Scientist: The target is a peptidylprolyl isomerase, with this sequence: MGVDLETISPGDGRTFPKKGQTCVVHYTGMLQNGRKFDSSRDRNKPFKFKIGRQEVIKGWEEGVAQMSLGQRAKLTCSPDVAYGATGHPGVIPPNATLIFDVELIRIE

The starting nanobody, numbered sequentially rather than by an antibody scheme, is: EVQLVESGGGLVQPGRSLTLSCAASGFTFSSYSMGWYRQAPGKQRELVAAIFNTRTGYADSVKGRFTISRDNAKNSIYLQMNSLRPEDTALYYCAALGIDGHRRYWGQGTQVTVSS

Modelled complex:
């Protein structure tokens, strides 16, 4: 299980995030049935996080680390790299597979 | 400045109970889903309990034994841990959870050791 990465648009193929760097992304998060639960694109404001600092779920830690600068990809995160049996009450049900459309805009 | 401060950890015998507390400051507490993670030596952090408004969720390993609660007036969450087992031994972290799979804020943790 874990995270599966499928390229939507290629990146530069050579610039990858390193532990401690800030990744700047746009994303849309969906349940496996296609229901959107959040999107940075709806707010027209990129999301930033420091990779390797456990600021995001494990699926993003592993998945975004494999993306090169400019890449847009679909991350499919099994429950074990997302919210597991606990879920995110009111938002993510227990044992949910999550699908993210993520674009790596910048590494700072 | 955002702060999450865990307390209530300690050494306890199997079968006993502990209550963990987490005091939050520096953000609009009632707007966040809050959770408890734990990390045992050599293992990855595990989300064991989460709460948003009145809704709760639990990992299978703690369901029926652990209860998460929140007090918005005190900007605090709690974890009542009953029927503790040696495998519950871990560093327990309080977190403010984002709805997009990220953890906005992260505490330093409080140690719980369950041993005879």
């Amino acid at each position: 299980m874990g995270v599966d990465l499928e390229t939507i648009s290629p990146g530069d193929g050579r610039t990858f995030p390193k532990k401690g760097q800030t990744c700047v992304v746009h994303y849309t998060g969906m349940l496996q049935n296609g229901r959107k639960f959040d999107s940075s694109r709806d707010r027209n404001k990129p999301f930033k996080f420091k990779i390797g600092r456990q600021e995001v779920i494990k699926g993003w830690e592993e998945g975004v680390a494999q993306m090169s600068l400019g890449q847009r990809a679909k991350l499919t995160c099994s429950p074990d790299v997302a919210y597991g049996a606990t879920g995110h009450p009111g938002v993510i049900p227990p044992n949910a597979t999550l699908i993210f459309d993520v674009e790596l805009i910048r590494i700072e | 400045e955002v702060q999450l401060v865990e307390s209530g950890g300690g050494l306890v015998q199997p079968g006993r109970s502990l209550t963990l507390s987490c005091a939050a400051s520096g953000f609009t507490f009632s707007s966040y889903s809050m959770g408890w993670y734990r990390q045992a030596p050599g293992k990855q952090r595990e989300l064991v309990a989460a709460i948003f408004n009145t809704r709760t969720g639990y990992a299978d390993s703690v369901k029926g034994r652990f209860t998460i609660s929140r007090d918005n007036a005190k900007n605090s969450i709690y974890l009542q841990m009953n029927s503790l087992r040696p495998e519950d031994t871990a560093l327990y972290y309080c977190a403010a959870l984002g709805i997009d799979g990220h953890r906005r804020y992260w505490g330093q943790g409080t140690q719980v050791t369950v041993s005879s």

Colleague: Every structure and every effect on binding here is a computed prediction, not a measurement.

Scientist: Binder G57 grazes target T86 and P89, and the backbone of binder A59 hydrogen-bonds to T86. What happens to binding with G57S/A59Y?

Colleague: Predicted binding gets much weaker. The mutant has no reliable placement, so its contacts can't explain why. Larger side chains may crowd this target loop, but neither substitution can be blamed alone.

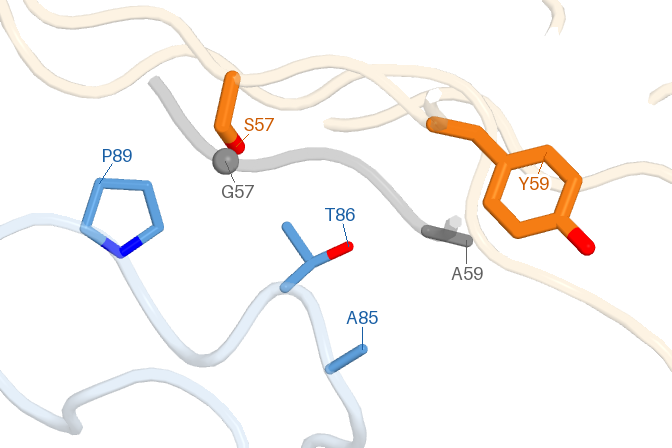
G57S/A59Y near target A85, T86 and P89, with old side chains in gray, new ones in orange and target residues in blue. Dashes in these pictures mark polar contacts in a single prediction; the text counts only contacts that most of the models share.

Scientist: H102, in the binder's CDR3 loop, only brushes target F47, E55, V56, I57 and Y83. Does H102L hurt or help?

Colleague: Neither, by the prediction, so the parent sequence stays. Leucine settles against target Y27, F47 and W60, an aromatic pocket that should suit it, yet those contacts bring no clear gain here.

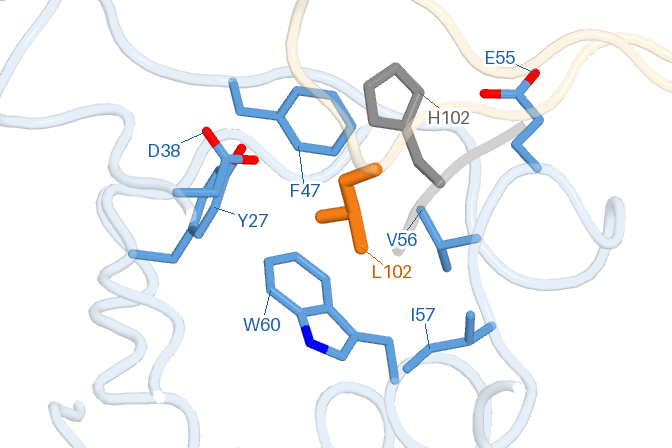
H102L among target Y27, F47, I57 and W60.

Scientist: Binder F52 in CDR2 rests on target P89, while R104 in CDR3 has no lasting contact. Does the nanobody bind better with F52G/R104I?

Colleague: Yes, it is predicted to, and this becomes the parent sequence. G52 hardly reaches P89, but I104 lies against target V56 and I57 and pairs backbones with E55. Binder H102 also gains packing and a backbone pairing with I57. Isoleucine favors an extended chain and may help align CDR3, though the two substitutions' shares can't be separated.

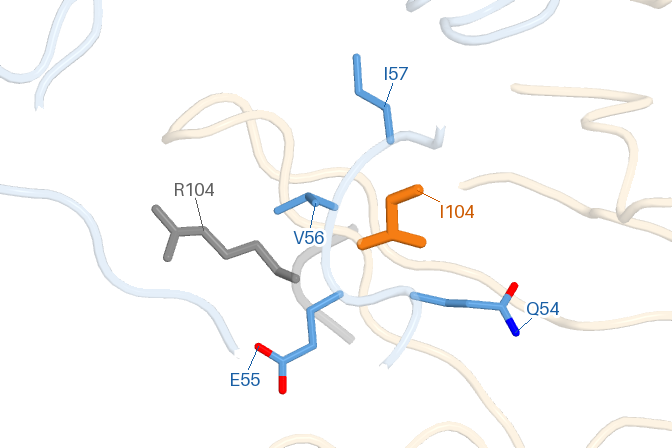
R104I beside target E55, V56 and I57, with the old binder laid onto the new pose.

Scientist: Binder Y58 in CDR2 skims target A85 and T86. Binder R103 leans on target F47, hydrogen-bonds to the K48 backbone and forms a salt bridge with E55. What happens with Y58T/R103W?

Colleague: Modelled binding falls sharply, and no dependable pose emerges. Tryptophan is bulky and can't replace arginine's charge, but trimming Y58 could also matter.

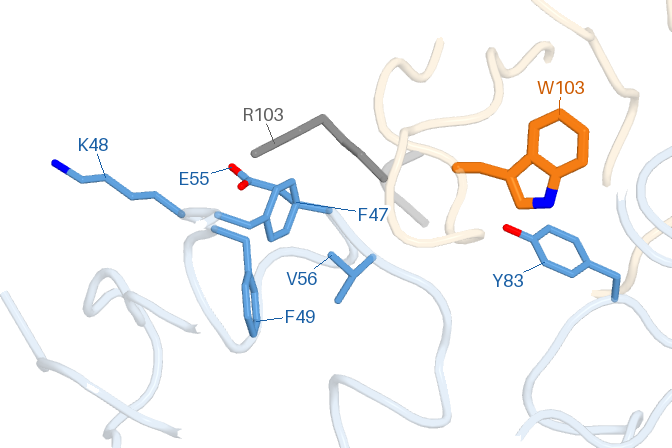
R103W near target F47, K48 and E55, with the mutant laid onto the earlier design's pose.

Scientist: Binder H102 now contacts target F37, I57, Y83 and F100, with hydrogen bonds to Y83 and the I57 backbone. Binder I104 covers target V56 and I57. Does H102Y/I104V hurt or help?

Colleague: It hurts predicted binding. Tyrosine adds contact with target Y27 and W60 but loses the hydrogen bond to Y83. Both backbone pairings survive, while the shorter valine gives up V56 and I57. Either loss could outweigh the extra aromatic contact.

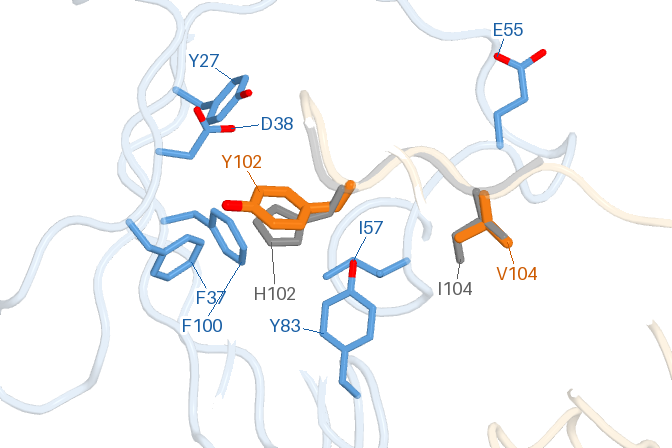
H102Y/I104V with target Y27, F37, E55, I57, Y83 and F100.

Scientist: G98 in CDR3 lightly touches target H88. Is binding better with G98N?

Colleague: No, it is predicted to be far worse, with no trustworthy pose to inspect. The loop may need glycine's small size or its backbone freedom.

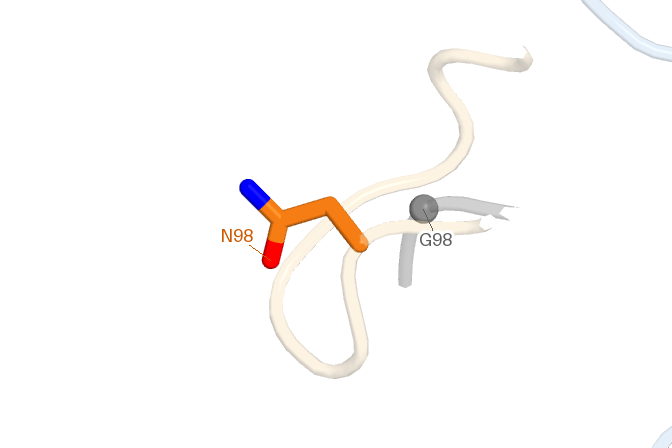
G98N, with no target residue close enough to be drawn.

Scientist: A50 in CDR2 sits against target P89. What happens if we go with A50L?

Colleague: Expected binding gets much weaker, and the nanobody can't be placed with confidence. A methyl group probably fits beside the proline ring where leucine has too little room.

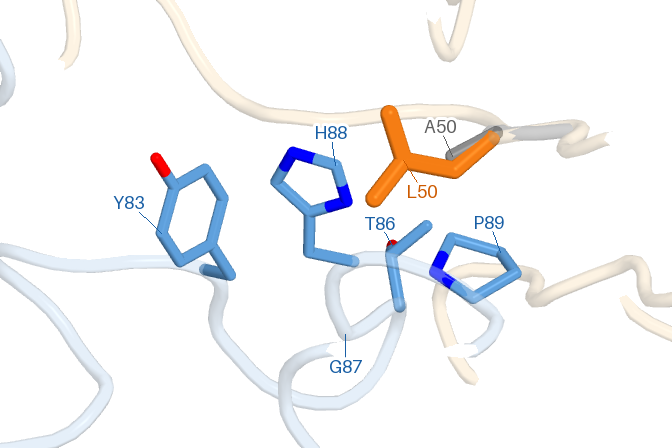
A50L near target T86, H88 and P89, with the mutant laid onto the earlier design's pose.

Scientist: I99 in CDR3 makes only glancing contact with target Y27, D38 and V91. Say whether I99S hurts or helps.

Colleague: It helps greatly in the prediction and joins the parent sequence. Serine itself just brushes target F37, H88 and V91. Elsewhere, binder L97 gains contact with target Y83, and H102 gains a hydrogen bond to target Y27 while losing its packing on I57. Binder R103 loses its bonds to target K48 and E55. Removing a bulky, underused side chain may let CDR3 reseat, though these mixed changes don't fully explain the gain.

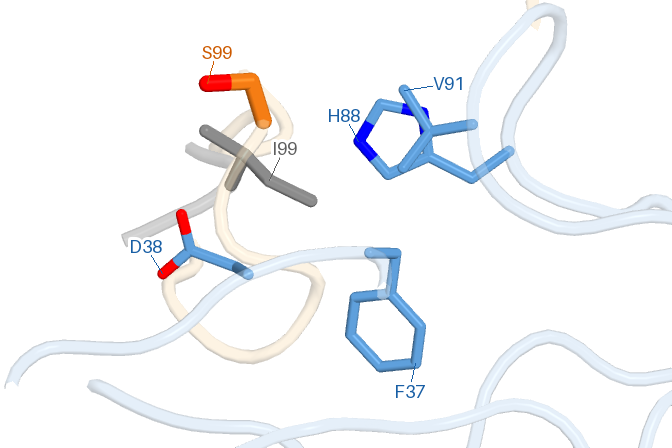
I99S near target F37, D38, H88 and V91.

Scientist: Binder H102 now nestles among target Y27, F47, W60 and F100, hydrogen-bonding to Y27 and, through its backbone, to I57 and Y83. Binder R103 rests on F47. Does H102L/R103L bind better?

Colleague: No, computed binding is far worse. L102 keeps the aromatic neighbors but none of those hydrogen bonds. L103 touches target F47 and E55, and binder I104 slips off target I57. Since H102L alone is neutral in the starting design, I suspect the loss of arginine, although the background differs.

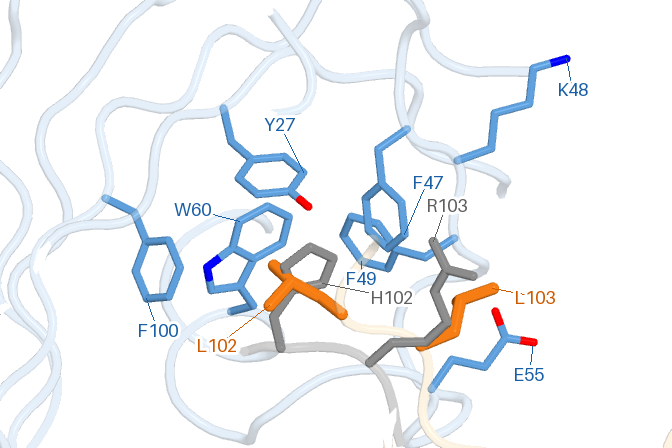
H102L/R103L with target Y27, F47, E55, W60 and F100.

Scientist: Binder D100 in CDR3 lies against target D38. What does D100N do to binding?

Colleague: It weakens it, by the prediction. N100 moves against target R43, binder G101 gains backbone hydrogen bonds to target Y27 and D38, and H102 reaches target F37. However, binder S33, L97 and G98 lose their respective links to target P89, Y83 and H88. Loosening that loop may cost more than removing an acid beside D38 saves.

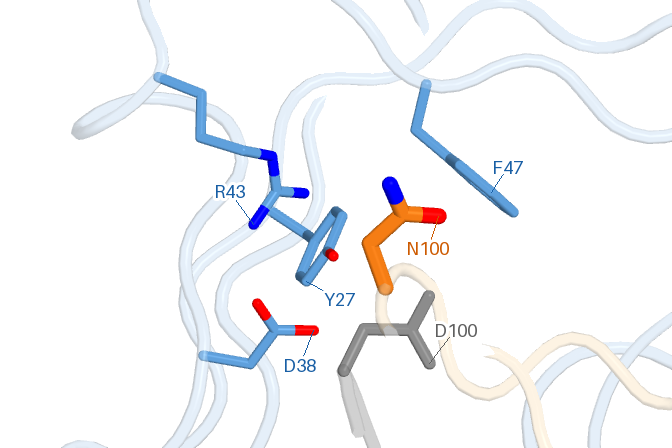
D100N near target Y27, D38, R43 and F47.

Scientist: Binder A59 and G98 make backbone hydrogen bonds to target T86 and H88, respectively. Does A59K/G98Y hurt or help?

Colleague: It hurts predicted binding badly. Both bonds remain, but binder D100 now sits close to the like charge of target D38. Added bulk may push the acids together, though either substitution could be responsible.

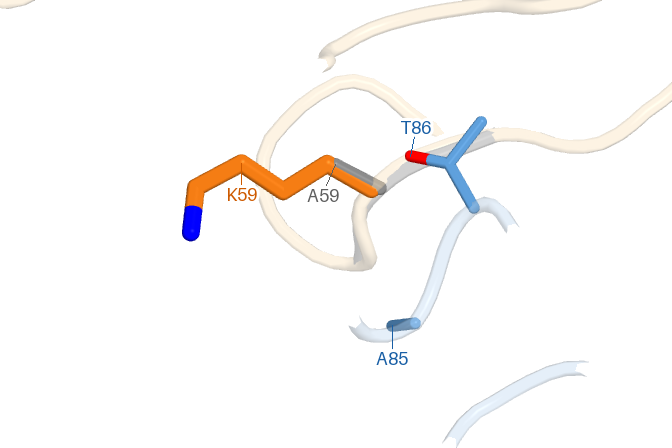
A59K beside target A85 and T86.

Scientist: Binder D100 contacts target D38, while binder I104 pairs backbones with target E55 and leans on I57. Is binding better with D100A/I104T?

Colleague: No, it is expected to be much worse, and there is no credible pose. Threonine puts a polar group at a hydrophobic contact, and alanine may alter the loop's shape, but both explanations are conjecture.

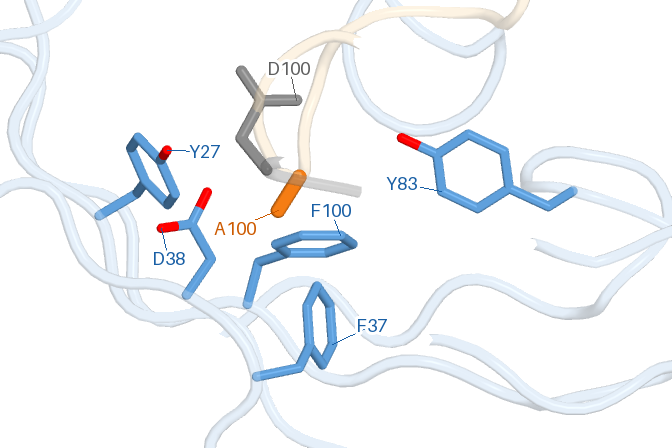
D100A near target Y27, F37, D38, Y83 and F100.

Scientist: Binder Y58 still skims target A85 and T86, and H102 occupies the aromatic pocket, hydrogen-bonded to target Y27. What happens with Y58F/H102L?

Colleague: Predicted binding improves greatly, and both substitutions enter the parent sequence. F58 stays peripheral. L102 fits against target Y27, F47, I57, W60 and F100 and keeps the backbone pairing with I57, while binder R103 regains its bonds to target K48 and E55. The contacts point to leucine suiting the pocket, although this mutant doesn't isolate it. Its different showing in earlier mutants suggests that it needs suitable neighbors, perhaps S99, R103 and I104.

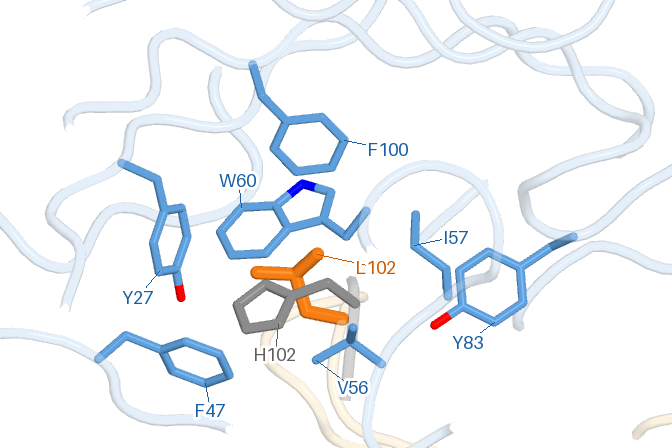
H102L among target Y27, F47, I57, W60 and F100.

Scientist: Binder A50 rests on target P89, and binder D100 now only grazes target Y27, F37, D38 and F47. Does A50G/D100I hurt or help?

Colleague: It hurts a great deal in the prediction. G50 keeps only faint contact with target T86 and P89, and I100 meets target R43. Binder G101 trades its backbone bond with target Y83 for one with D38, while binder L97 and L102 lose target Y83 and Y27, respectively. A gap beside the proline and a displaced CDR3 could both contribute.

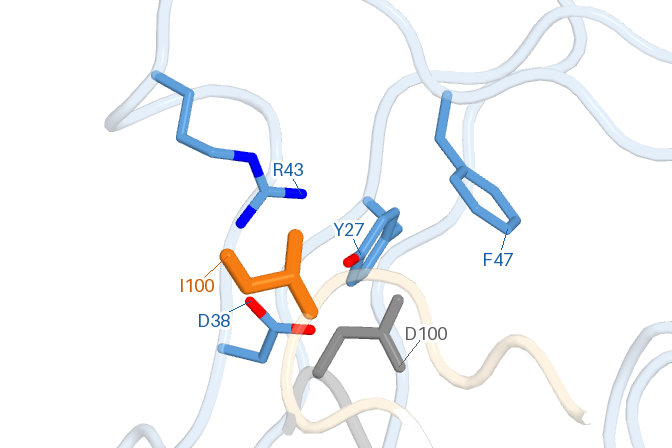
D100I near target Y27, D38, R43 and F47.

Scientist: With binder D100 making just those light contacts in this parent sequence, does D100N bind better?

Colleague: No, predicted binding is about the same, so aspartate stays. Asparagine lies against target D38 without the wider rearrangement it brings in the earlier background. Its cost apparently depends on the rest of the binder.

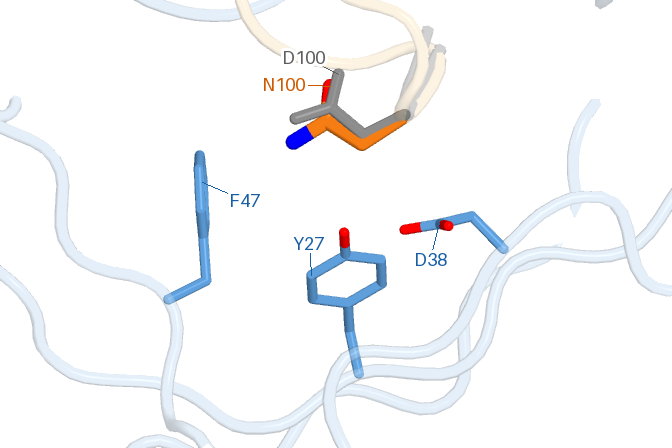
D100N beside target Y27, D38 and F47.

Scientist: In CDR2, binder R55 brushes target P89 and G90, and binder F58 skims target A85 and T86. What happens with R55E/F58Y?

Colleague: Nothing really; modelled binding is roughly unchanged, and the parent sequence stays. Both new residues keep the same slight contacts. Unless their effects cancel, neither the charge at 55 nor the hydroxyl at 58 matters much, which also points to leucine as the useful half of Y58F/H102L.

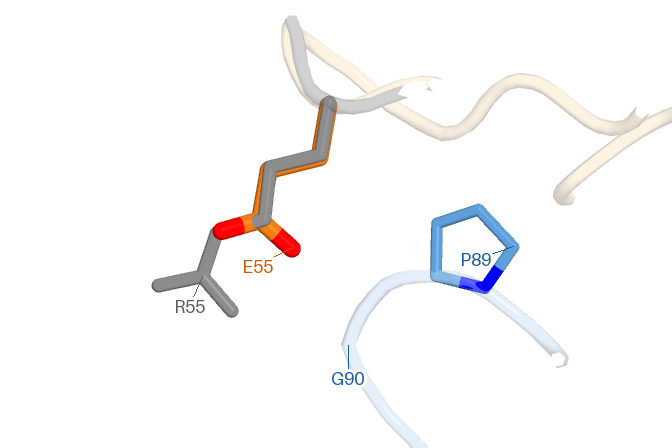
R55E near target P89 and G90.

Scientist: Binder A50 still sits against target P89. Say whether A50Y hurts or helps.

Colleague: It hurts computed binding severely. Tyrosine reaches target T86 as well as P89, but binder L47 loses its contact with target Y83 and its backbone bond to T86. Binder S33 loses its bond to the P89 backbone, and binder D100 nears the like-charged target D38. The ring probably wedges the surfaces apart.

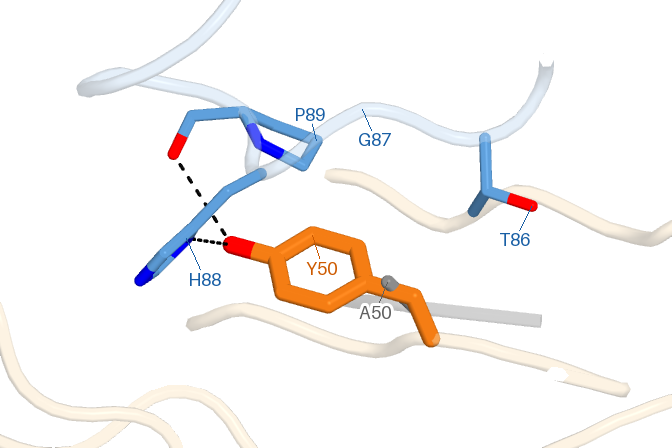
A50Y against target T86, G87, H88 and P89.

Scientist: Which design ranks best overall?

Colleague: The one carrying F52G/Y58F/I99S/H102L/R104I, which has a confidently modelled interface and is predicted to bind far better than the start: EVQLVESGGGLVQPGRSLTLSCAASGFTFSSYSMGWYRQAPGKQRELVAAIGNTRTGFADSVKGRFTISRDNAKNSIYLQMNSLRPEDTALYYCAALGSDGLRIYWGQGTQVTVSS

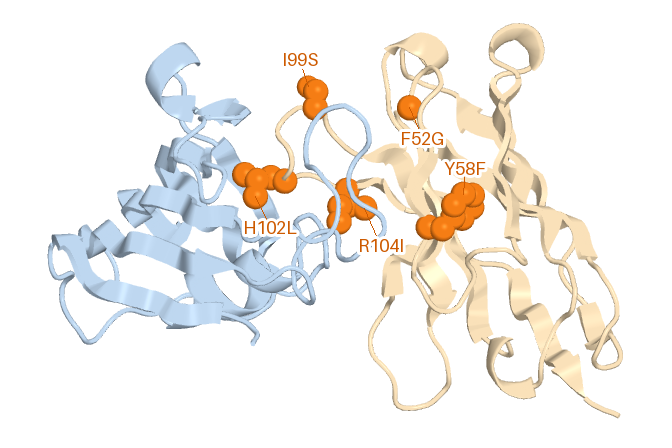
The whole final complex, with the target in pale blue, the binder in pale orange and side chains that differ from the start as orange spheres.

Scientist: So what does this target want from a binder?

Colleague: The predictions favor a CDR3 that fills the aromatic pocket and pairs its backbone with target E55 and I57. That works best with leucine at binder 102, arginine at 103 reaching target F47, K48 and E55, and isoleucine at 104 against I57. These preferences come largely from paired substitutions, so they are best treated as a set. Single substitutions support glycine at 98 and serine over isoleucine at 99.

They also favor a close fit along the target loop from Y83 to P89, held by binder S33, L47, A50, A59, L97, G98 and G101, often through backbone hydrogen bonds. Framework Q44 and W106 add bonds to target K58 and Q54, respectively.

The clearest things to avoid are bulk at binder 50 and 98. Mutants that remove the methyl of A50, replace R103, shrink I104, enlarge A59 or make position 100 nonpolar also fare worse, though each carries a second substitution. Aspartate is the safest choice at 100, with asparagine tolerated in one background, while the charge at 55 and the choice of phenylalanine or tyrosine at 58 appear flexible.